Designing a minibinder against MreB

The surface this binder covers on MreB, the rod shape-determining protein of Halopseudomonas, is built around a helix with exposed hydrophobic side chains, bordered by charged residues and loops. The 81-residue binder meets it with two helices and several loop residues. All structures and binding effects described here, however plausible, are computed rather than measured.

Target sequence: MLKSFFEEKLYVRVGVNQFEIDNLSTGKSTIVTAADPFTTRRLLVGEFSSAESQLRDGIRRAQKPGLFRRSPAVVIHPLDMIEDGLCQVESRLFMELAAGAGAHRFVLWTGSRLSPRQALEKLDQV

Starting binder: NEFKINGNMTIATFAENRGLSKDFLIGALQELIAAAESGELDRDSERFKRVRDFLLEKLEEKYPGDEEAVAFVADFKRKHQ

In silico complex, binder last:
């Protein structure tokens, strides 16, 4: 309980070759525009290693600097290529992306954009 | 137990895995076929085809000399393409 109190909570929105990262603990926002494009015609994160690496860097920049940097909890929210809903394999790919980028807890969201409070509520359910 | 969101993942475990593992890719392809066979996912849909092709491509790219992966891909293509 107390350990999760120090846990940073992030809301990551995935766009075409872009991550928007809101640190829900500090209120800081970070935008990653992918220098190494990851969106393909097949999948929003078709170049998976590229997406993972750049998200990991973005998460690191979005987190509070300091000696005690814990792996964050992340809401991951794809904003594109979801018009017919995701299949389960796609859902697992986004969860693998969040995990590979450094999250120890994560929630996939595919609905409407969340307010900061709503994003925190999603993480509380896990 | 309140911090166990994904029982497959720990801080140390994710640091050791870079990209999609062989077991993940094979399991994902099998899951995709099971979803099509149950009717949860239309085998003729663009989504099925794109996800299938992505997974096969990644398995071939990352594990080209792996006997299990090569055999799985060959069998999968014979049965499902």
């Amino acid at each position: 309980m107390l350990k999760s109190f120090f846990e940073e909570k992030l809301y990551v929105r995935v766009g075409v070759n872009q991550f928007e990262i809101d640190n829900l603990s500090t209120g800081k926002s970070t935008i990653v525009t992918a220098a190494d494009p990851f969106t393909t015609r097949r999948l929003l994160v078709g170049e998976f290693s590229s997406a993972e690496s750049q998200l990991r860097d973005g998460i690191r920049r979005a987190q509070k600097p300091g000696l005690f940097r814990r792996s964050p909890a992340v809401v991951i929210h794809p904003l594109d290529m979801i018009e017919d809903g995701l299949c389960q394999v796609e859902s697992r790919l986004f969860m693998e992306l969040a995990a590979g980028a450094g999250a120890h807890r994560f929630v996939l969201w595919t609905g409407s954009r969340l307010s900061p409070r709503q994003a925190l509520e999603k993480l509380d359910q896990v | 137990n309140e911090f166990k969101i994904n029982g497959n993942m720990t801080i140390a475990t994710f640091a050791e895995n870079r990209g999609l593992s062989k077991d993940f890719l094979i399991g994902a392809l099998q899951e995709l076929i099971a979803a099509a066979e149950s009717g949860e996912l239309d085998r003729d849909s663009e989504r099925f085809k794109r996800v299938r092709d992505f997974l096969l491509e990644k398995l071939e790219e990352k594990y080209p000399g792996d006997e299990e992966a090569v055999a799985f891909v060959a069998d999968f293509k014979r049965k499902h393409q």

Each mutant is made from the current lead, meaning the best design so far, which at first is the starting binder. Mutations always refer to the binder and are carried forward only when a mutant takes the lead.

Mutant 1. D53→A shortens an aspartate in the second helix that rests against target R42. If this mutation goes ahead, the current lead is predicted to remain by far the better binder. The mutant has no reliable binding position, so its contacts cannot be read. A negative charge beside the arginine may be what it lacks.

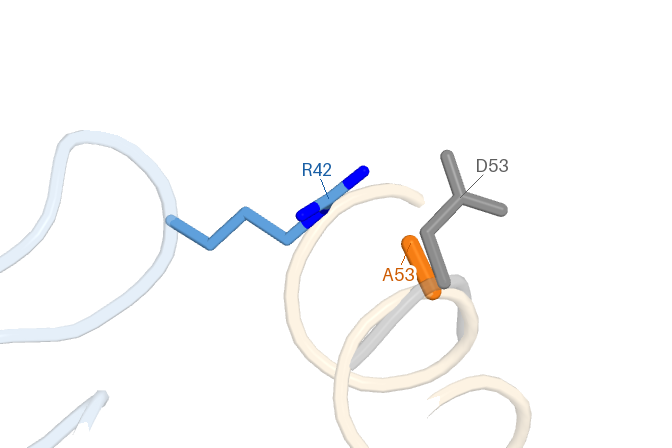
D53→A near target R42, with the old side chain in gray, the new one in orange and the target in blue. Dashes in these pictures mark polar contacts in a single prediction; a bond that most other predictions lack is treated as absent in the text.

Mutant 2. F14→D puts a charge in place of a loop phenylalanine lying against target A99. Scoring it suggests essentially unchanged predicted binding, and the lead stays. D14 makes no lasting contact and the binder shifts on the target, so the ring's contact appears dispensable.

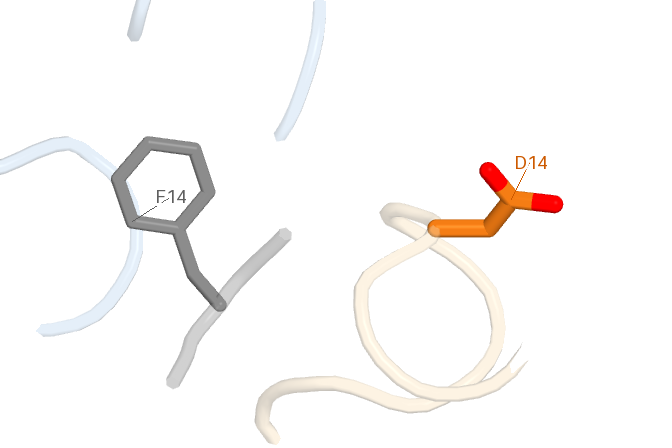
F14→D, with no target residue near enough to be drawn.

Mutant 3. M9→Y alters a loop residue with no stable target contact, while R50→D reverses a charge in the second helix that lies against target R42. The mutant is expected to bind far less avidly than the current lead. No dependable complex emerges. An acid near an arginine might sound attractive, but the effects of the two mutations cannot be separated here.

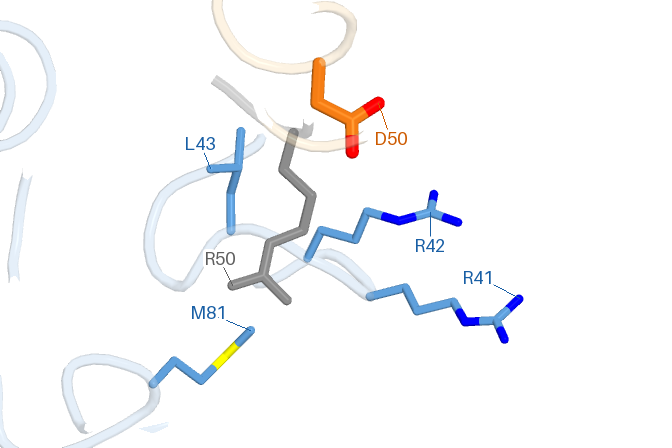
R50→D with target R41, R42, L43 and M81.

Mutant 4. L32→F enlarges a first-helix residue touching target V89, and F54→I removes a second-helix ring that contacts target L43, G46 and L93. With both in place, the prediction strongly favors the current lead. The mutant's placement is uncertain. Crowding at position 32 or reduced hydrophobic coverage at 54 could each be responsible.

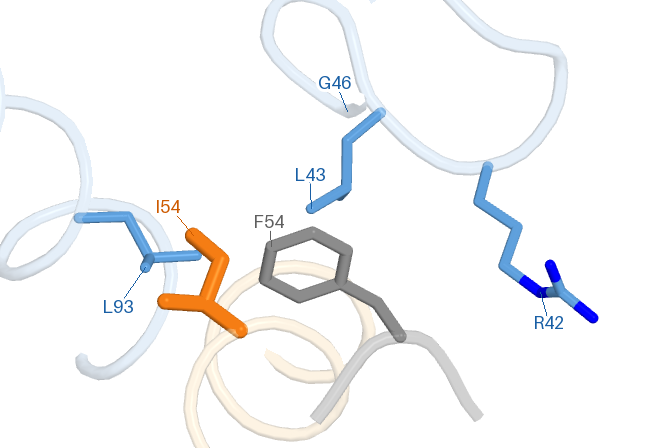
F54→I with target R42, L43, G46 and L93.

Mutant 5. R18→T changes a loop residue that grazes target E52, and V51→H replaces a second-helix valine nestled against target C87, V89 and E90. Scoring the pair predicts much poorer binding, with no convincing bound arrangement. A larger, polar histidine may fit the valine's site badly, though R18→T could contribute.

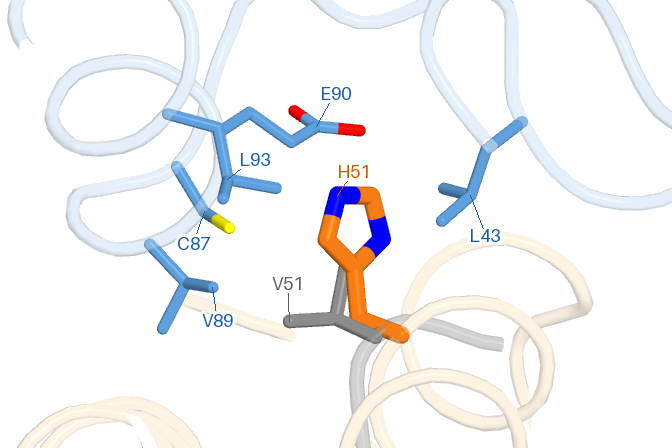
V51→H with target L43, C87, V89, E90 and L93.

Mutant 6. F14→M replaces the ring beside target A99. R47→N removes a second-helix arginine that forms a salt bridge with target E90 and hydrogen bonds to the backbone of target M81 and G85. This mutant is predicted to bind much less avidly than the current lead and cannot be placed reliably. Asparagine lacks arginine's reach and charge, and position 14 has tolerated a harsher change, so R47→N is the likelier, though unproven, cause.

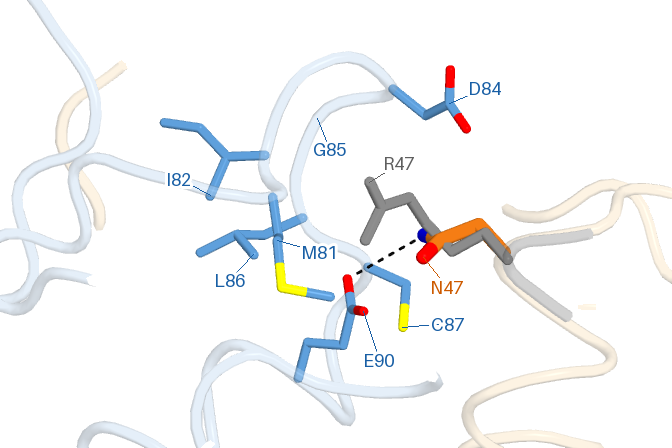
R47→N with target residues including M81, G85 and E90.

Mutant 7. D53→N keeps roughly the shape of the aspartate against target R42 but removes its charge. If it goes ahead, the current lead is expected to stay far ahead. No clear binding mode remains. That so conservative a change fares like alanine suggests that the charge itself matters.

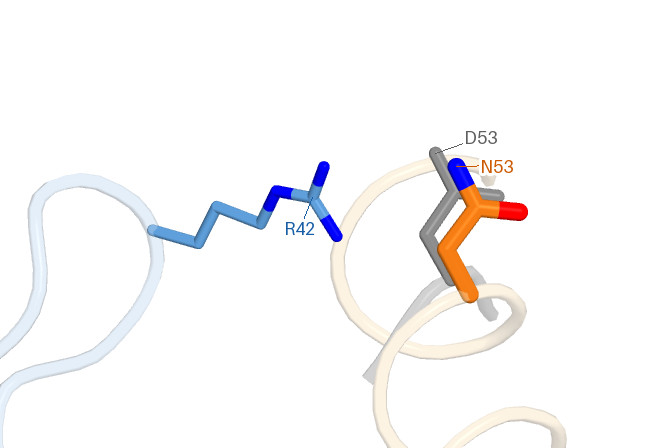
D53→N beside target R42.

Mutant 8. I11→P places proline at a loop position that only brushes target H104. Scoring it predicts better binding, and this mutant becomes the current lead. P11 has no persistent target contact, so contacts do not explain the gain. Proline restricts the backbone and may favor a useful loop shape.

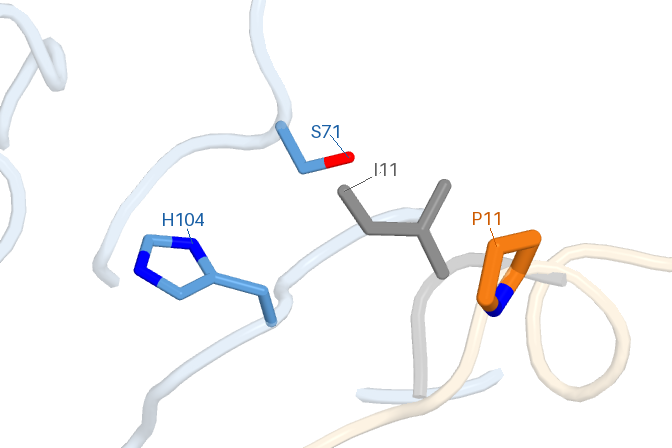
I11→P with target S71 and H104.

Mutant 9. D53→W substitutes a large aromatic ring for the aspartate next to target R42. The mutant is expected to bind far less avidly than the current lead, and finds no trustworthy position. Tryptophan can stack on arginine, but small, polar and aromatic replacements have now all fared badly, which points to a need for the acid.

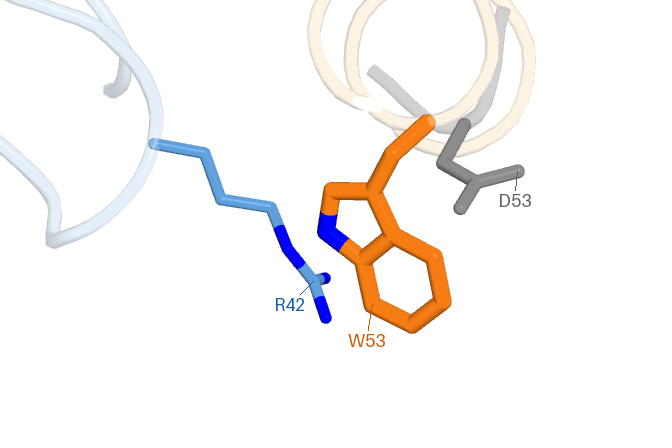
D53→W beside target R42.

Mutant 10. F3→E changes a loop residue that lies against target L108 and shares a backbone hydrogen bond with it. V51→I enlarges the valine touching target C87, V89 and E90. If both are made, the current lead remains much the better binder in the prediction. E3 makes no stable contact, and I51 keeps V89 and E90 but loses C87. Binder E2, I5 and M9 lose their respective contacts with target K122, F106 and A99, while binder R18 approaches the like-charged target R56. Either a loosened N-terminal segment or a poorer fit at 51 could contribute.

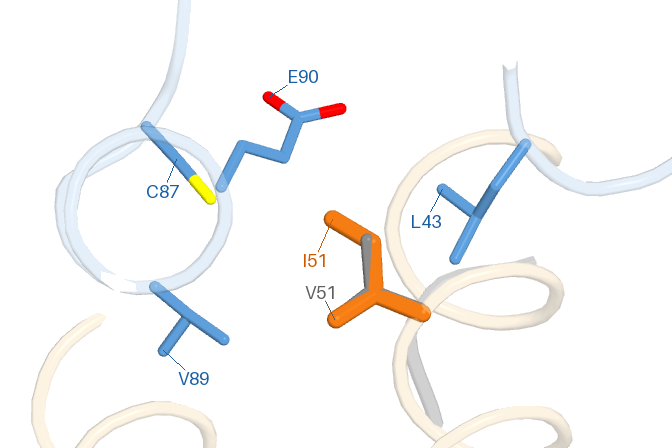
V51→I with target L43, C87, V89 and E90.

Mutant 11. G7→Y adds bulk to a loop glycine that skims target H104, R105 and F106, and K58→V replaces a second-helix lysine salt-bridged to target E47. Scoring suggests a large drop in predicted binding, and the complex is poorly defined. Both the lost charge pair and a crowded loop are plausible causes.

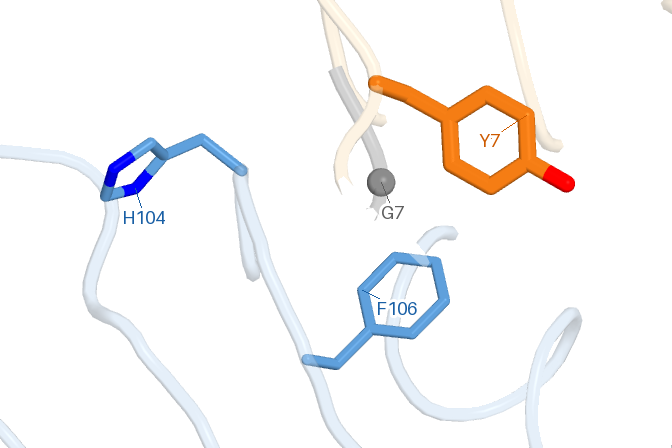
G7→Y with target H104 and F106.

Mutant 12. A15→P changes a loop residue without a lasting target contact, and L32→F enlarges the leucine on target V89. The mutant is predicted to bind much less avidly than the current lead. With no reliable complex to inspect, an unsuitable backbone restraint cannot be told apart from an oversized ring.

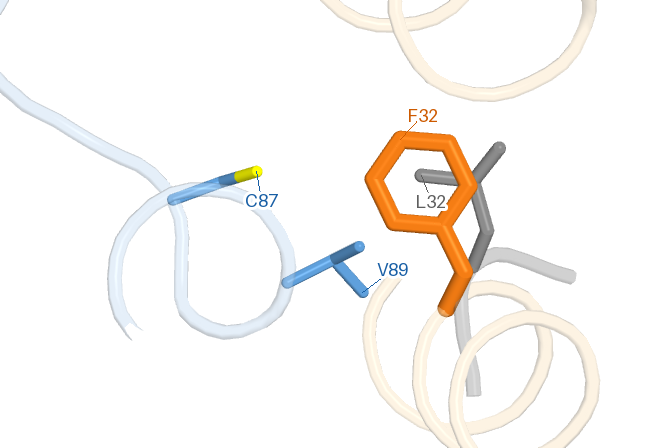
L32→F with target C87 and V89.

Mutant 13. G7→S gives a small side chain to the glycine near target H104, R105 and F106, again alongside L32→F at target V89. If these go ahead, the current lead is expected to bind far better than the mutant, whose position is unresolved. Suspicion grows around the recurring L32→F, although position 7 may also need glycine's flexibility.

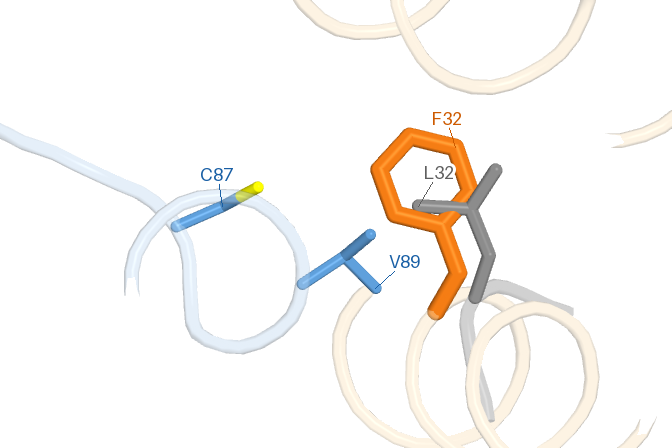
L32→F beside target C87 and V89.

Mutant 14. R47→L replaces the arginine that, in the current lead, pairs with target E90 and hydrogen bonds to the backbone of target E83 and G85. Scoring it predicts far poorer binding, with no credible placement. This single mutation isolates position 47. The likely reason is that leucine offers neither a positive charge nor side-chain hydrogen bond donors.

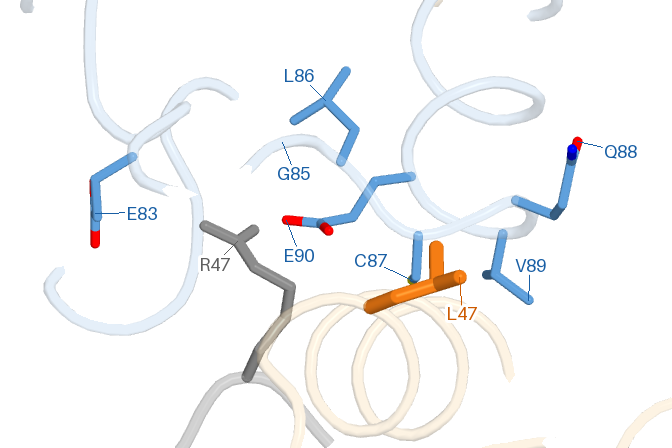
R47→L with target residues including E83, G85 and E90.

Mutant 15. A35→D adds an acid and E37→K reverses a charge, both at first-helix positions without stable target contacts. The mutant is expected to bind more avidly than the current lead, and replaces it. D35 lightly touches target Q88, binder E40 gains a hydrogen bond to that glutamine, and K37 makes no lasting contact. Binder F3, I5 and F14 lose their packing against target L108, F106 and G102, respectively. Polar contacts around Q88 may outweigh those losses, but neither mutation can be credited alone.

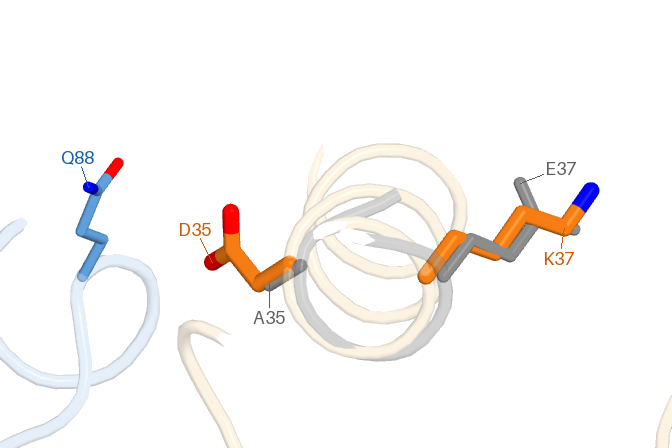
A35→D and E37→K with target Q88.

Mutant 16. E31→Q neutralizes a first-helix glutamate that touches target V89 and forms a salt bridge with target R92. F54→W enlarges the ring on target L43, G46 and L93. If both go ahead, the current lead is predicted to be outperformed, so both are kept. Q31 retains only V89. W54 keeps the old contacts, reaches target R42 and hydrogen bonds to the backbone of G46. The binder shifts: its E16 pairs with target R56, its N17 hydrogen bonds to target S49 and E52, and its L20 leaves target L93. Tryptophan's broader ring and NH donor offer an appealing explanation, though E31→Q may share in the gain.

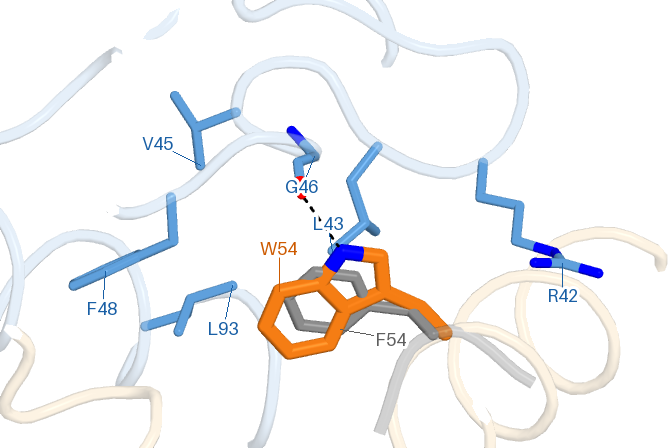
F54→W with target R42, L43, V45, G46, F48 and L93.

Mutant 17. A15→Y enlarges a loop alanine that now just reaches target G100. Scoring suggests about the same predicted binding, so the mutation is not kept. Y15 lies against target A99, a contact that seems to add little, much as losing the A99 contact cost little in mutant 2.

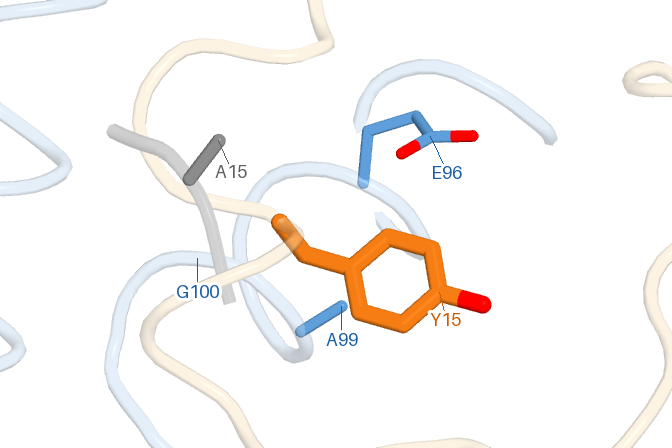
A15→Y with target E96, A99 and G100.

Mutant 18. G7→A changes a glycine that now has no persistent target contact, and L32→F replaces the leucine on target V89. The mutant is predicted to bind far less avidly than the current lead. A7 makes no stable contact, while F32 touches target C87 and V89. The binder moves, bringing its F14 onto target R92, M95 and E96 but breaking the polar contacts of its E16 and N17. The larger ring may force this move, although L32→F is never tested alone.

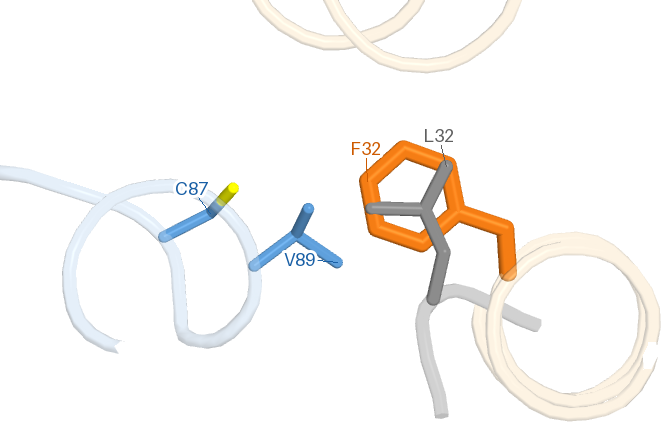
L32→F near target C87 and V89.

Mutant 19. R47→K exchanges one positive side chain for another, where arginine touches target L86, pairs with target E90 and hydrogen bonds to the backbone of target M81, E83 and G85. If it goes ahead, the current lead is expected to be roughly matched, so arginine stays. K47 forms salt bridges with target E83 and E90 and hydrogen bonds to the backbone of target I82 and G85, while binder M9 gains contact with target F106. A long, positive hydrogen bond donor appears to be what this site needs.

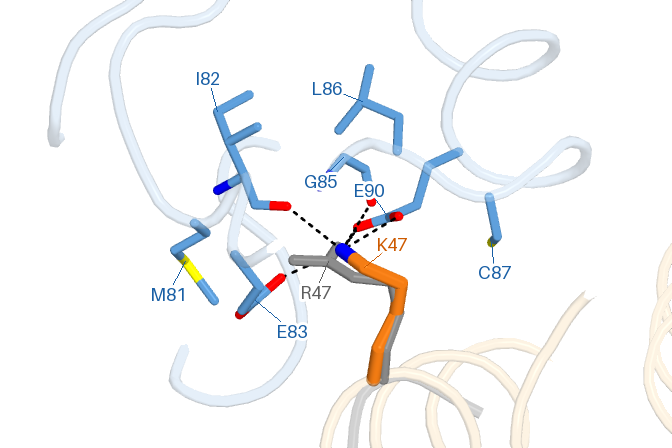
R47→K with target residues including I82, E83, G85 and E90.

The best design overall is mutant 16, which carries I11→P, E31→Q, A35→D, E37→K and F54→W. It is predicted to bind far better than the starting binder, and its interface is modelled with confidence.

Final binder: NEFKINGNMTPATFAENRGLSKDFLIGALQQLIADAKSGELDRDSERFKRVRDWLLEKLEEKYPGDEEAVAFVADFKRKHQ

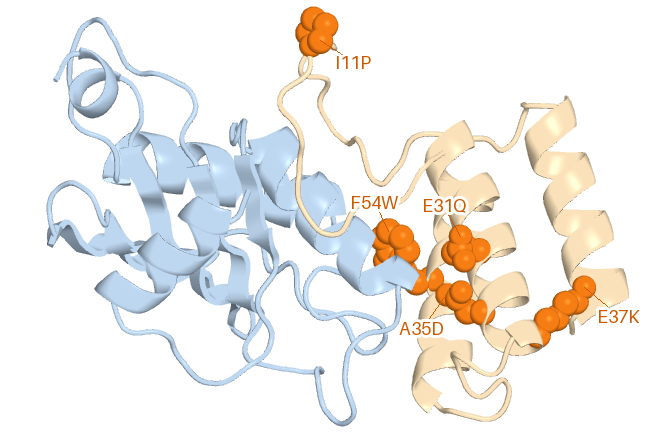
The final complex, with the target in pale blue, the binder in pale orange and side chains that differ from the start as orange spheres.

The predictions favor a hydrophobic center that fits closely around target V89 and L93, supplied by binder F24, A28, L32, V51 and L55. Beside it they favor a large aromatic residue at binder position 54, where tryptophan both covers target L43 and L93 and hydrogen bonds to the target backbone.

Around that center, the clearest preferences are for arginine or lysine at binder position 47, facing target E90 and the neighboring loop backbone, and for aspartate at 53, beside target R42. The final model also pairs binder E16, R18, E57 and K58 with target R56, E96, R42 and E47, respectively, and hydrogen bonds binder D35 to target Q88, though none of these contacts is tested alone. Proline is favored at binder position 11 despite making no lasting contact, while packing against target A99 seems to matter little.

The predictions argue most directly against removing the charge at binder positions 47 or 53. On the weaker evidence of paired mutations, they also discourage phenylalanine at 32, larger residues at 51, isoleucine at 54 and replacing the glycine at 7.